# Designing a minibinder for a putative gamma-glutamylcyclotransferase

The target is a putative gamma-glutamylcyclotransferase from an Acidobacteriota bacterium.

Target sequence: MTIFVYGELCKPLVLLEILGRVPSSEPALLDGFSRKVNPETGYFHAVRHPTDLISGLLLKSIKMKELEKLDCFENLEGGEYERIKADVKTLRSLTKKTAWVYVAT

Starting binder: MSLPEAQEKYTAEIMGLNLKSPEDAAEKVLELIRKVKSSGEFSRDEILEIAAPITVELSNEGRIIDSEAFEILERVLEILA

Predicted starting complex, target first:
């Protein structure tokens, strides 16, 4: 699986702590979203915005159990974020790839 | 050193600088990437993996916006070409 990240999950030490490894990555863009600070958590979240973009990382070869750990870190059960599938553009090839993304509820 | 160690080291180097503007941030990142390329330690793909999280951290700390992060990475690809 692939997941697009744009905040704390871009940090190698954070990924190491959560997953026990640092996944391979590549730069990617998420069109149609804006990077905003969530005032309740202090973390960034992706908010729909038709003309904005977020620059981030596409994490590769993510296993289902690893995705569950990332969901726990993002506090998906708390209802502040949802995980959706979205198309991202990779910087190197400029091709669209479908990836998971954590976005504002 | 490993790729993740390089990612952490070089992100910390950039974030420790007193950056005056988005263009100053871009210049410092490109200067760093030229040094990393000249060392011969990392492949072209690995150098891109070093640069990308730096630009994300700059965005997270409000030092650049996301369109500027993308532009920096385009300039990195030109250096690596």
């Amino acid at each position: 699986m692939t997941i697009f990240v744009y905040g704390e999950l871009c940090k190698p030490l954070v990924l190491l702590e959560i997953l026990g490894r640092v996944p391979s990555s590549e730069p990617a863009l998420l069109d149609g979203f804006s990077r905003k600070v969530n005032p309740e958590t202090g973390y960034f979240h992706a908010v729909r915005h038709p003309t904005d973009l977020i620059s981030g990382l596409l994490l590769k070869s993510i296993k289902m159990k690893e995705l569950e750990k990332l969901d726990c870190f993002e506090n998906l059960e708390g209802g502040e974020y949802e995980r959706i599938k979205a198309d991202v553009k990779t910087l190197r090839s400029l091709t669209k790839k479908t990836a998971w993304v954590y976005v504002a509820t | 050193m490993s790729l993740p160690e390089a990612q952490e080291k070089y992100t910390a180097e950039i974030m420790g600088l007193n950056l005056k503007s988005p263009e100053d941030a871009a210049e410092k990142v490109l200067e760093l990437i030229r040094k990393v390329k000249s060392s011969g330690e990392f492949s072209r793909d690995e150098i891109l993996e070093i640069a990308a999280p730096i630009t994300v951290e700059l965005s997270n700390e409000g030092r650049i916006i996301d369109s500027e992060a993308f532009e920096i990475l385009e300039r990195v690809l030109e250096i690596l070409a």

All structures and binding effects described here are computed, not measured.

## V56S

Binder V56, on helix 3, rests against target Y6, C10 and G56. How does a small, polar serine compare with the baseline, the best design so far?

Predicted affinity is much lower, so valine stays. Serine keeps only the C10 contact, and binder P53 loses target L57. The patch probably needs valine's nonpolar bulk.

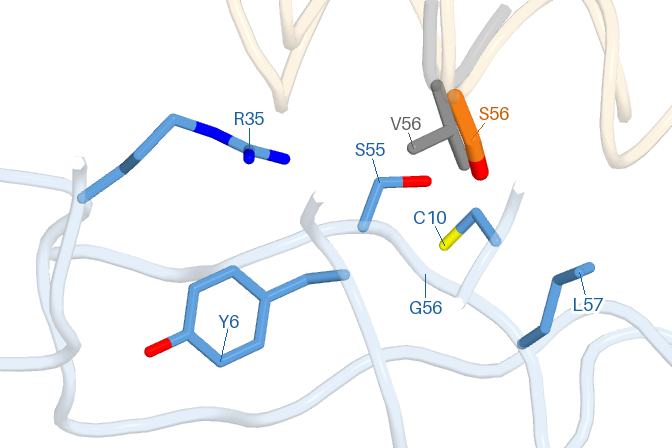
V56S near target Y6, C10, G56 and L57, with the old side chain in gray, the new one in orange and target residues in blue. These views use one predicted model apiece and draw its polar contacts as dashes; the text goes by what most predictions agree on, which may be fewer bonds.

## E49D

Binder E49, also on helix 3, lies against target S25 and hydrogen-bonds to its backbone. What happens with the same charge on a shorter side chain?

The change is predicted to impair binding and is dropped. Aspartate forms a salt bridge with target R92 but leaves S25, and binder E8 and P53 lose contacts too. Reaching S25 seems to matter more than the new charge pair.

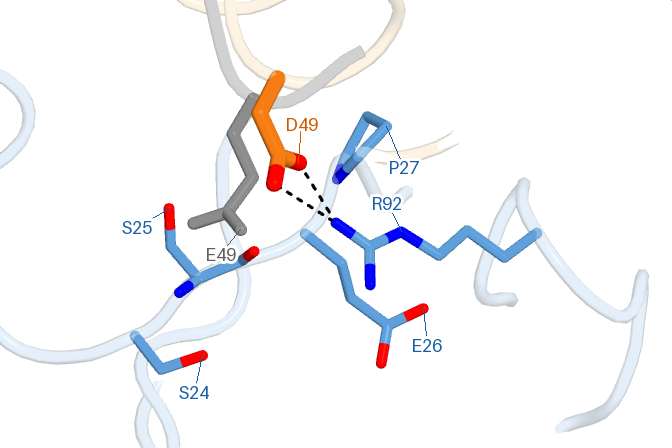
E49D with target S25, P27 and R92.

## D45E and V56A

On helix 3, binder D45 forms a salt bridge with target R92, while V56 covers target Y6, C10 and G56. What comes of lengthening one and trimming the other?

The pair is expected to reduce affinity sharply, and neither is kept. E45 preserves the bridge and also leans on R92, but A56 touches only C10. The resemblance to V56S points toward lost packing at 56, although the two changes are not separated.

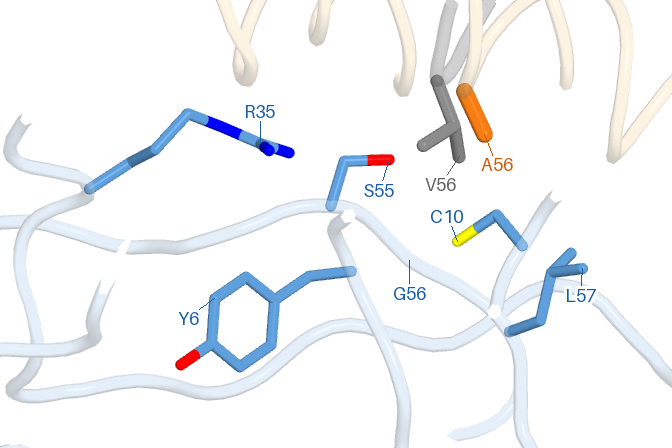
V56A with target Y6, C10, G56 and L57.

## P53L

Binder P53 sits within helix 3, touching target L57. How does leucine fare there?

It is predicted to improve binding, and this variant becomes the baseline. Leucine meets target C10 and P12, while binder V56 takes up target L57, E57 reaches target K11, and E49 adds a hydrogen bond to target S25. Leucine probably covers more nonpolar surface, and it restores a backbone NH that helices favor.

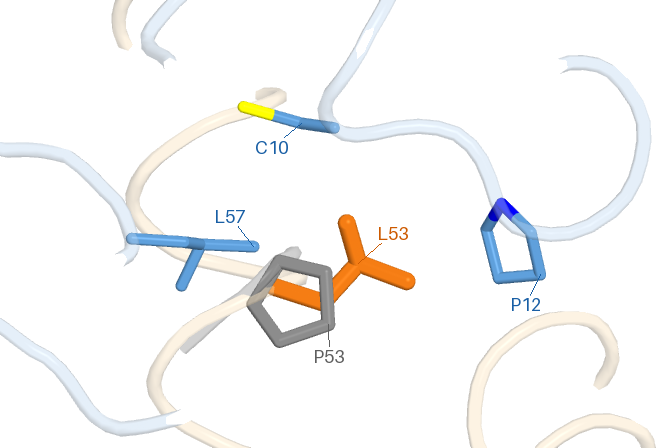
P53L with target C10, P12 and L57.

## E8R and L73V

Binder E8, on helix 1, touches target L13, and binder L73, on helix 4, touches target L91. What does a charge reversal do alongside a smaller hydrophobic residue?

Predicted affinity is lower, so the baseline stands. R8 still meets L13, and V73 touches target P27 as well as L91. These contacts do not explain the decline, and either change could be responsible.

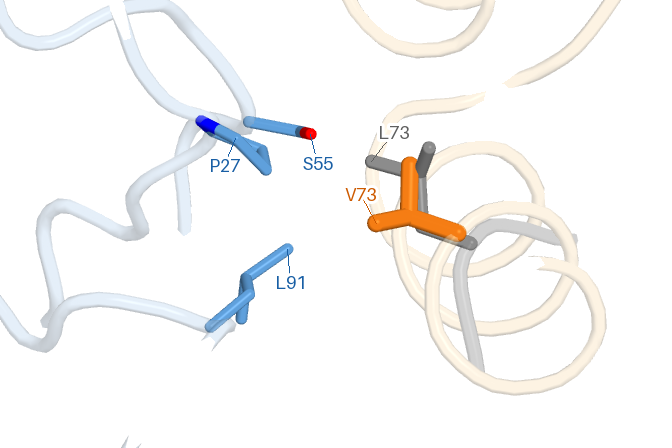
L73V with target P27, S55 and L91.

## E8R

Here only binder E8, the neighbor of target L13, is changed. What does arginine do by itself?

It is expected to reduce affinity and is set aside. The L13 contact survives and binder L48 gains target R92, but binder P4 loses target V22 and E49 loses a hydrogen bond to target S25. Arginine may subtly shift how the binder sits. It could account for the previous result, leaving the effect of L73V unknown.

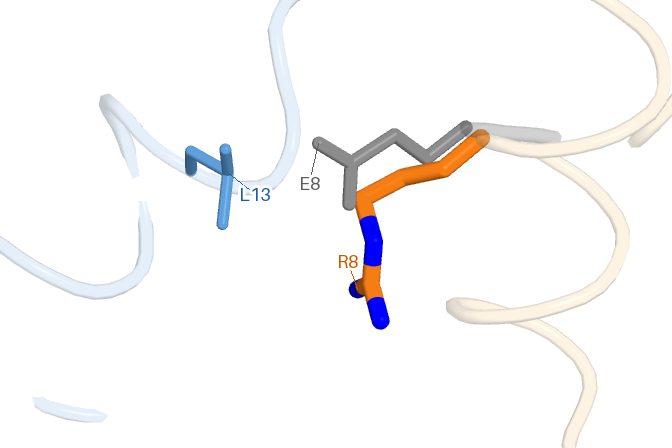
E8R beside target L13.

## V56Y

Binder V56 now lies against target C10, G56 and L57. How does a large aromatic side chain suit this spot?

Tyrosine is predicted to impair binding severely, and valine remains. It touches target G7, C10 and K11 and hydrogen-bonds to the G7 backbone, but leaves target G56 and L57. Binder P4, E8 and E49 also lose contacts. Together with the smaller replacements, this suggests a site closely fitted to valine.

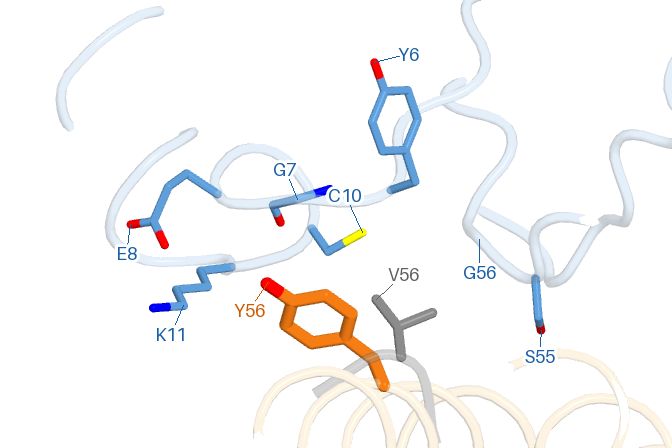
V56Y with target G7, C10, K11 and G56.

## A52G and S67R

Binder A52, on helix 3, rests on target P27, while S67, on helix 4, only grazes target L53. What follows from shrinking the first and enlarging the second?

Predicted affinity is higher, and both changes enter the baseline. R67 lies along target L53 and hydrogen-bonds to the backbone of target T51. G52 makes little contact, but binder L48 gains target R92 and L73 gains target P27. Arginine's reach may help, or glycine may let the helices settle closer; neither is tested alone.

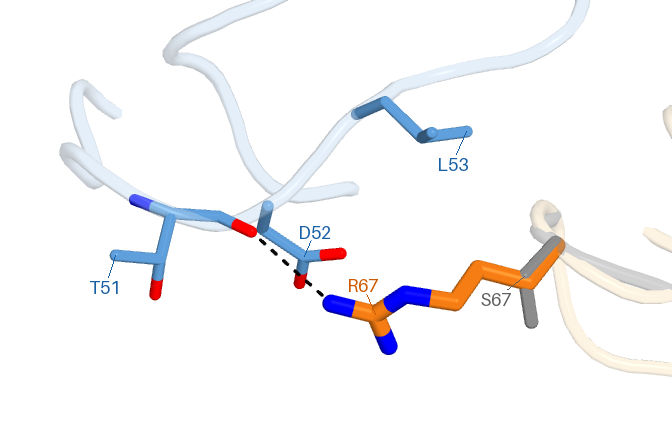
S67R with target T51, D52 and L53.

## E8H and L53F

Binder E8 touches target L13, and binder L53 covers target C10 and P12. What if both become aromatic?

The variant is expected to reduce affinity greatly and is discarded. H8 has no stable partner, F53 keeps only P12, and binder P4, E49 and E57 lose contacts. The rigid rings may fit this surface poorly, though the cost cannot be divided between them.

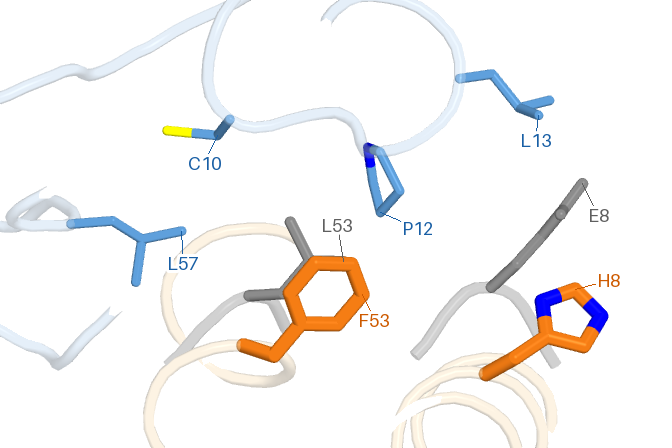
L53F and E8H with target C10, P12, L13 and L57.

## S59F

Binder S59, on helix 3, just brushes target R35. What does phenylalanine make of this position?

Predicted affinity is far lower, so serine stays. The ring meets target R35 and F44, but binder P4, E8 and L53 lose target V22, L13 and C10, respectively. Accommodating it probably displaces the binder from contacts elsewhere.

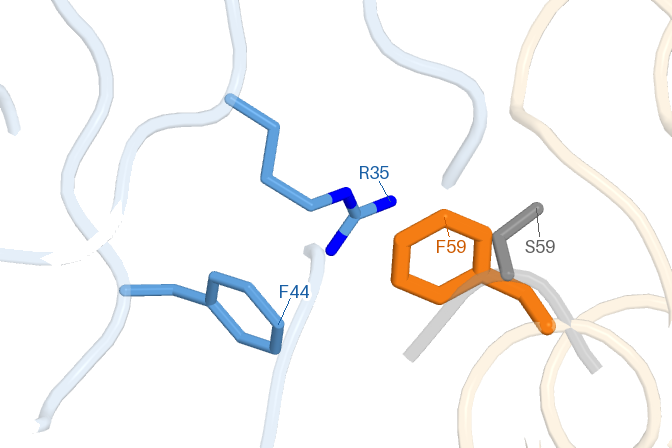
S59F with target R35 and F44.

## E57D

Binder E57, on helix 3, lies against target K11. Does the length of this acidic side chain matter?

Shortening it is predicted to impair binding, and glutamate is retained. Aspartate holds no lasting target contact, and binder P4 and E8 lose theirs. It is probably too short to reach K11, and it also favors helices less than glutamate does.

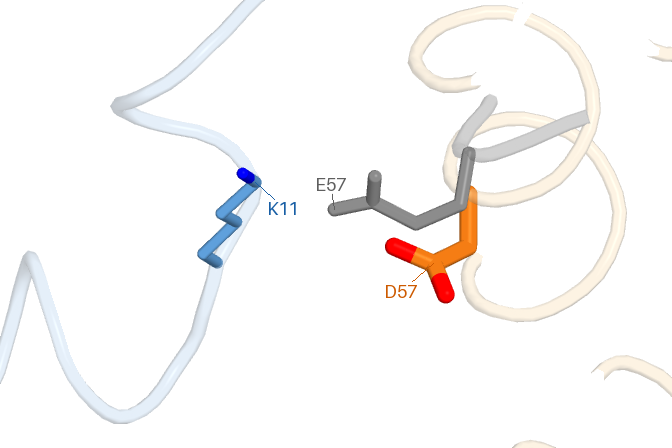
E57D near target K11.

## L48Q

Binder L48, on helix 3, touches target P27 and R92. How does a polar residue of similar size compare?

Glutamine is expected to reduce affinity, leaving the baseline as it is. It keeps P27 but loses R92. Leucine likely makes a better nonpolar partner for the proline ring and the hydrocarbon part of the arginine.

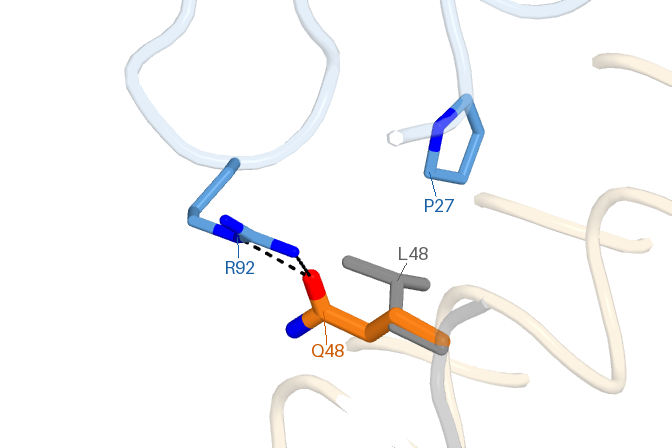
L48Q with target P27 and R92.

## N60M

Binder N60, on helix 3, touches target F44. What happens when a longer, nonpolar methionine takes its place?

The change is predicted to improve binding and joins the baseline. M60 reaches target G7, R35 and F44, binder S59 hydrogen-bonds to R35, and binder F70 gains target A28. A flexible hydrophobic chain probably fills this space better than an amide. The gain comes despite binder E57 and R67 losing their target contacts, so those appear dispensable in this setting.

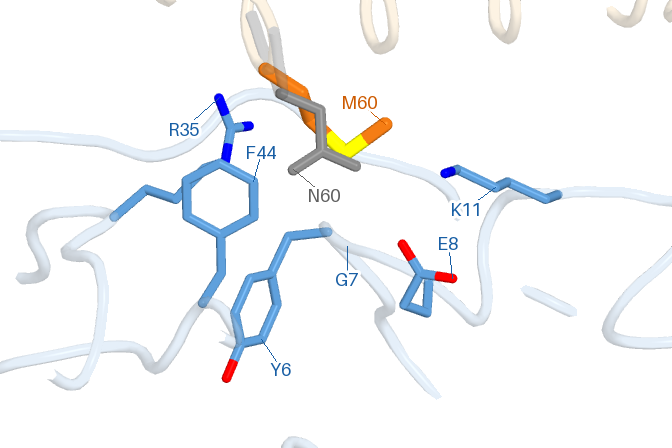
N60M with target G7, R35 and F44.

## R44D and E49Q

On helix 3, binder R44 has no consistent target partner, while E49 hydrogen-bonds to both the backbone and side chain of target S25. What is the effect of reversing one charge and removing the other?

Predicted affinity is about the same, and the pair is not adopted. D44 comes only marginally into contact with target R92. Q49 stays against S25 and keeps the backbone bond, though not the side-chain one. The important contacts seem largely undisturbed.

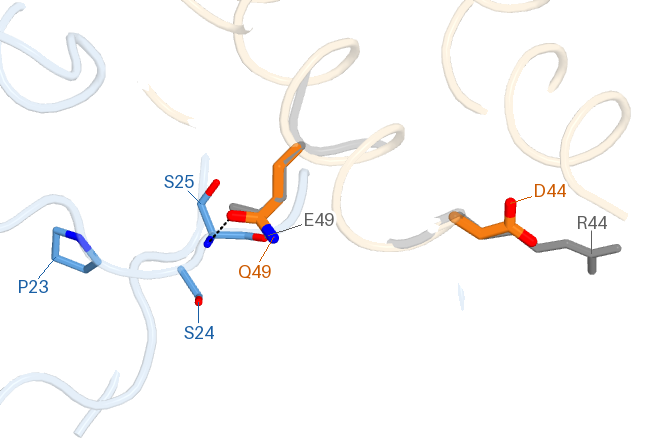
E49Q and R44D with target P23, S24 and S25.

## P4V

Binder P4, early in helix 1, touches target V22. Does valine make a difference?

It is expected to leave affinity essentially unchanged, so proline stays. Valine keeps V22 and adds target P12. Either small nonpolar residue seems adequate at this edge, and an extra contact need not bring a gain.

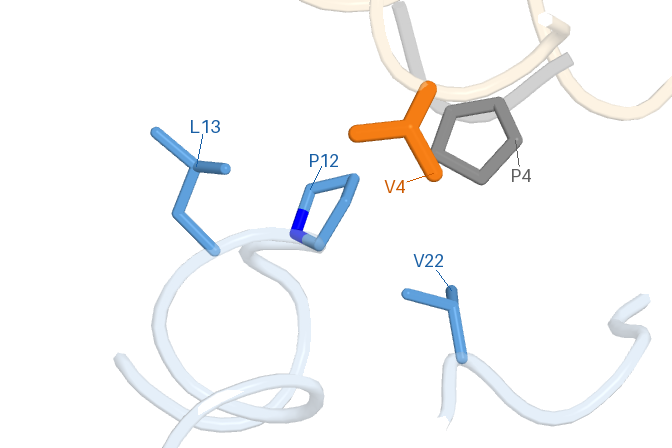
P4V with target P12, L13 and V22.

## E49Q

Binder E49, hydrogen-bonded to target S25, is now changed alone. How much does its charge matter?

Predicted binding hardly shifts, and the baseline keeps glutamate. Glutamine again lies against S25 and bonds to its backbone. Set beside E49D, this suggests that length and hydrogen bonding count for more than charge.

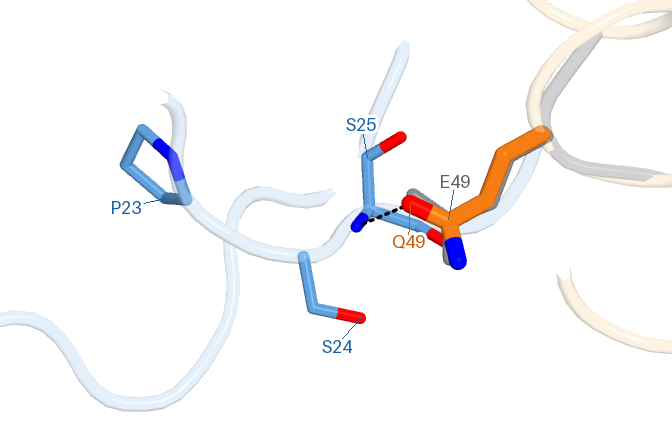
E49Q with target P23, S24 and S25.

## S59I

Binder S59 now hydrogen-bonds to target R35. What does a branched, nonpolar isoleucine do instead?

Predicted affinity stays roughly level, and the change is not carried forward. Isoleucine replaces the bond with packing against R35. Binder R44 and D45 gain contacts with target R92, and M60 with target K11, while helix 1 loses contacts. These effects may cancel, and the position seems to accommodate isoleucine more easily than phenylalanine.

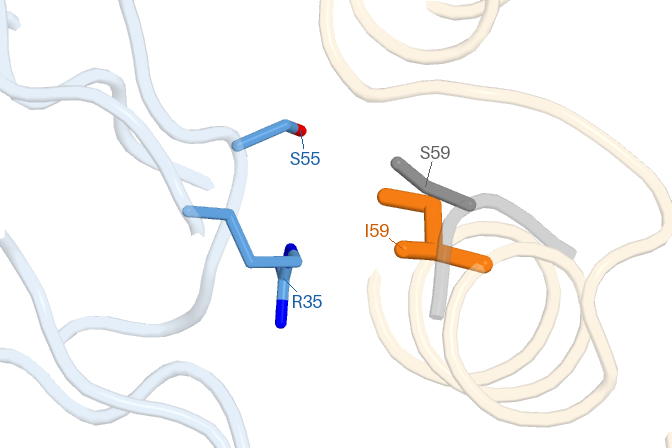
S59I with target R35 and S55.

## What this target wants from a binder

The best design overall carries A52G, P53L, N60M and S67R. It is predicted to bind much more strongly than the starting binder, with a confidently modelled interface.

Final binder: MSLPEAQEKYTAEIMGLNLKSPEDAAEKVLELIRKVKSSGEFSRDEILEIAGLITVELSMEGRIIDREAFEILERVLEILA

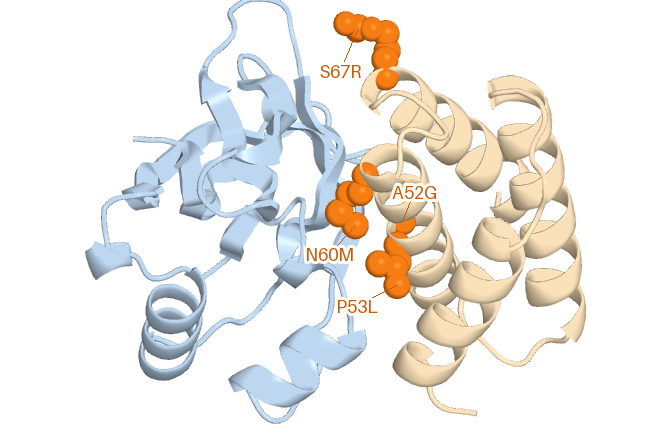
The final complex, with the target in pale blue, the binder in pale orange and side chains that differ from the start as orange spheres.

The predictions favor well-fitted nonpolar side chains along binder helix 3: leucine at 48 against target P27, L91 and R92; leucine at 53 against target C10 and P12; valine at 56 against target C10, G56 and L57; and methionine at 60 against target G7, R35 and F44. Binder position 49 suits glutamate or glutamine, both long enough to reach target S25, and 59 accepts serine or isoleucine. Binder G52 and R67 are favored only as a pair, and R67 has no steady target contact in the final model.

On helix 1, binder P4, Q7 and E8 cover target V22, P12 and L13. Binder D45 and D66 form salt bridges with target R92 and R35, and binder F70, L73 and L77 gather around target L91. Of these, only positions 4 and 8 are tested alone, so the others' importance is inferred from the structure.

In the binder, the predictions argue against shrinking or greatly enlarging V56, phenylalanine at 59, aspartate at 49 or 57, glutamine at 48, arginine at 8, and the pairing of H8 with F53. They favor added bulk where it fits without pulling the rest of the interface away.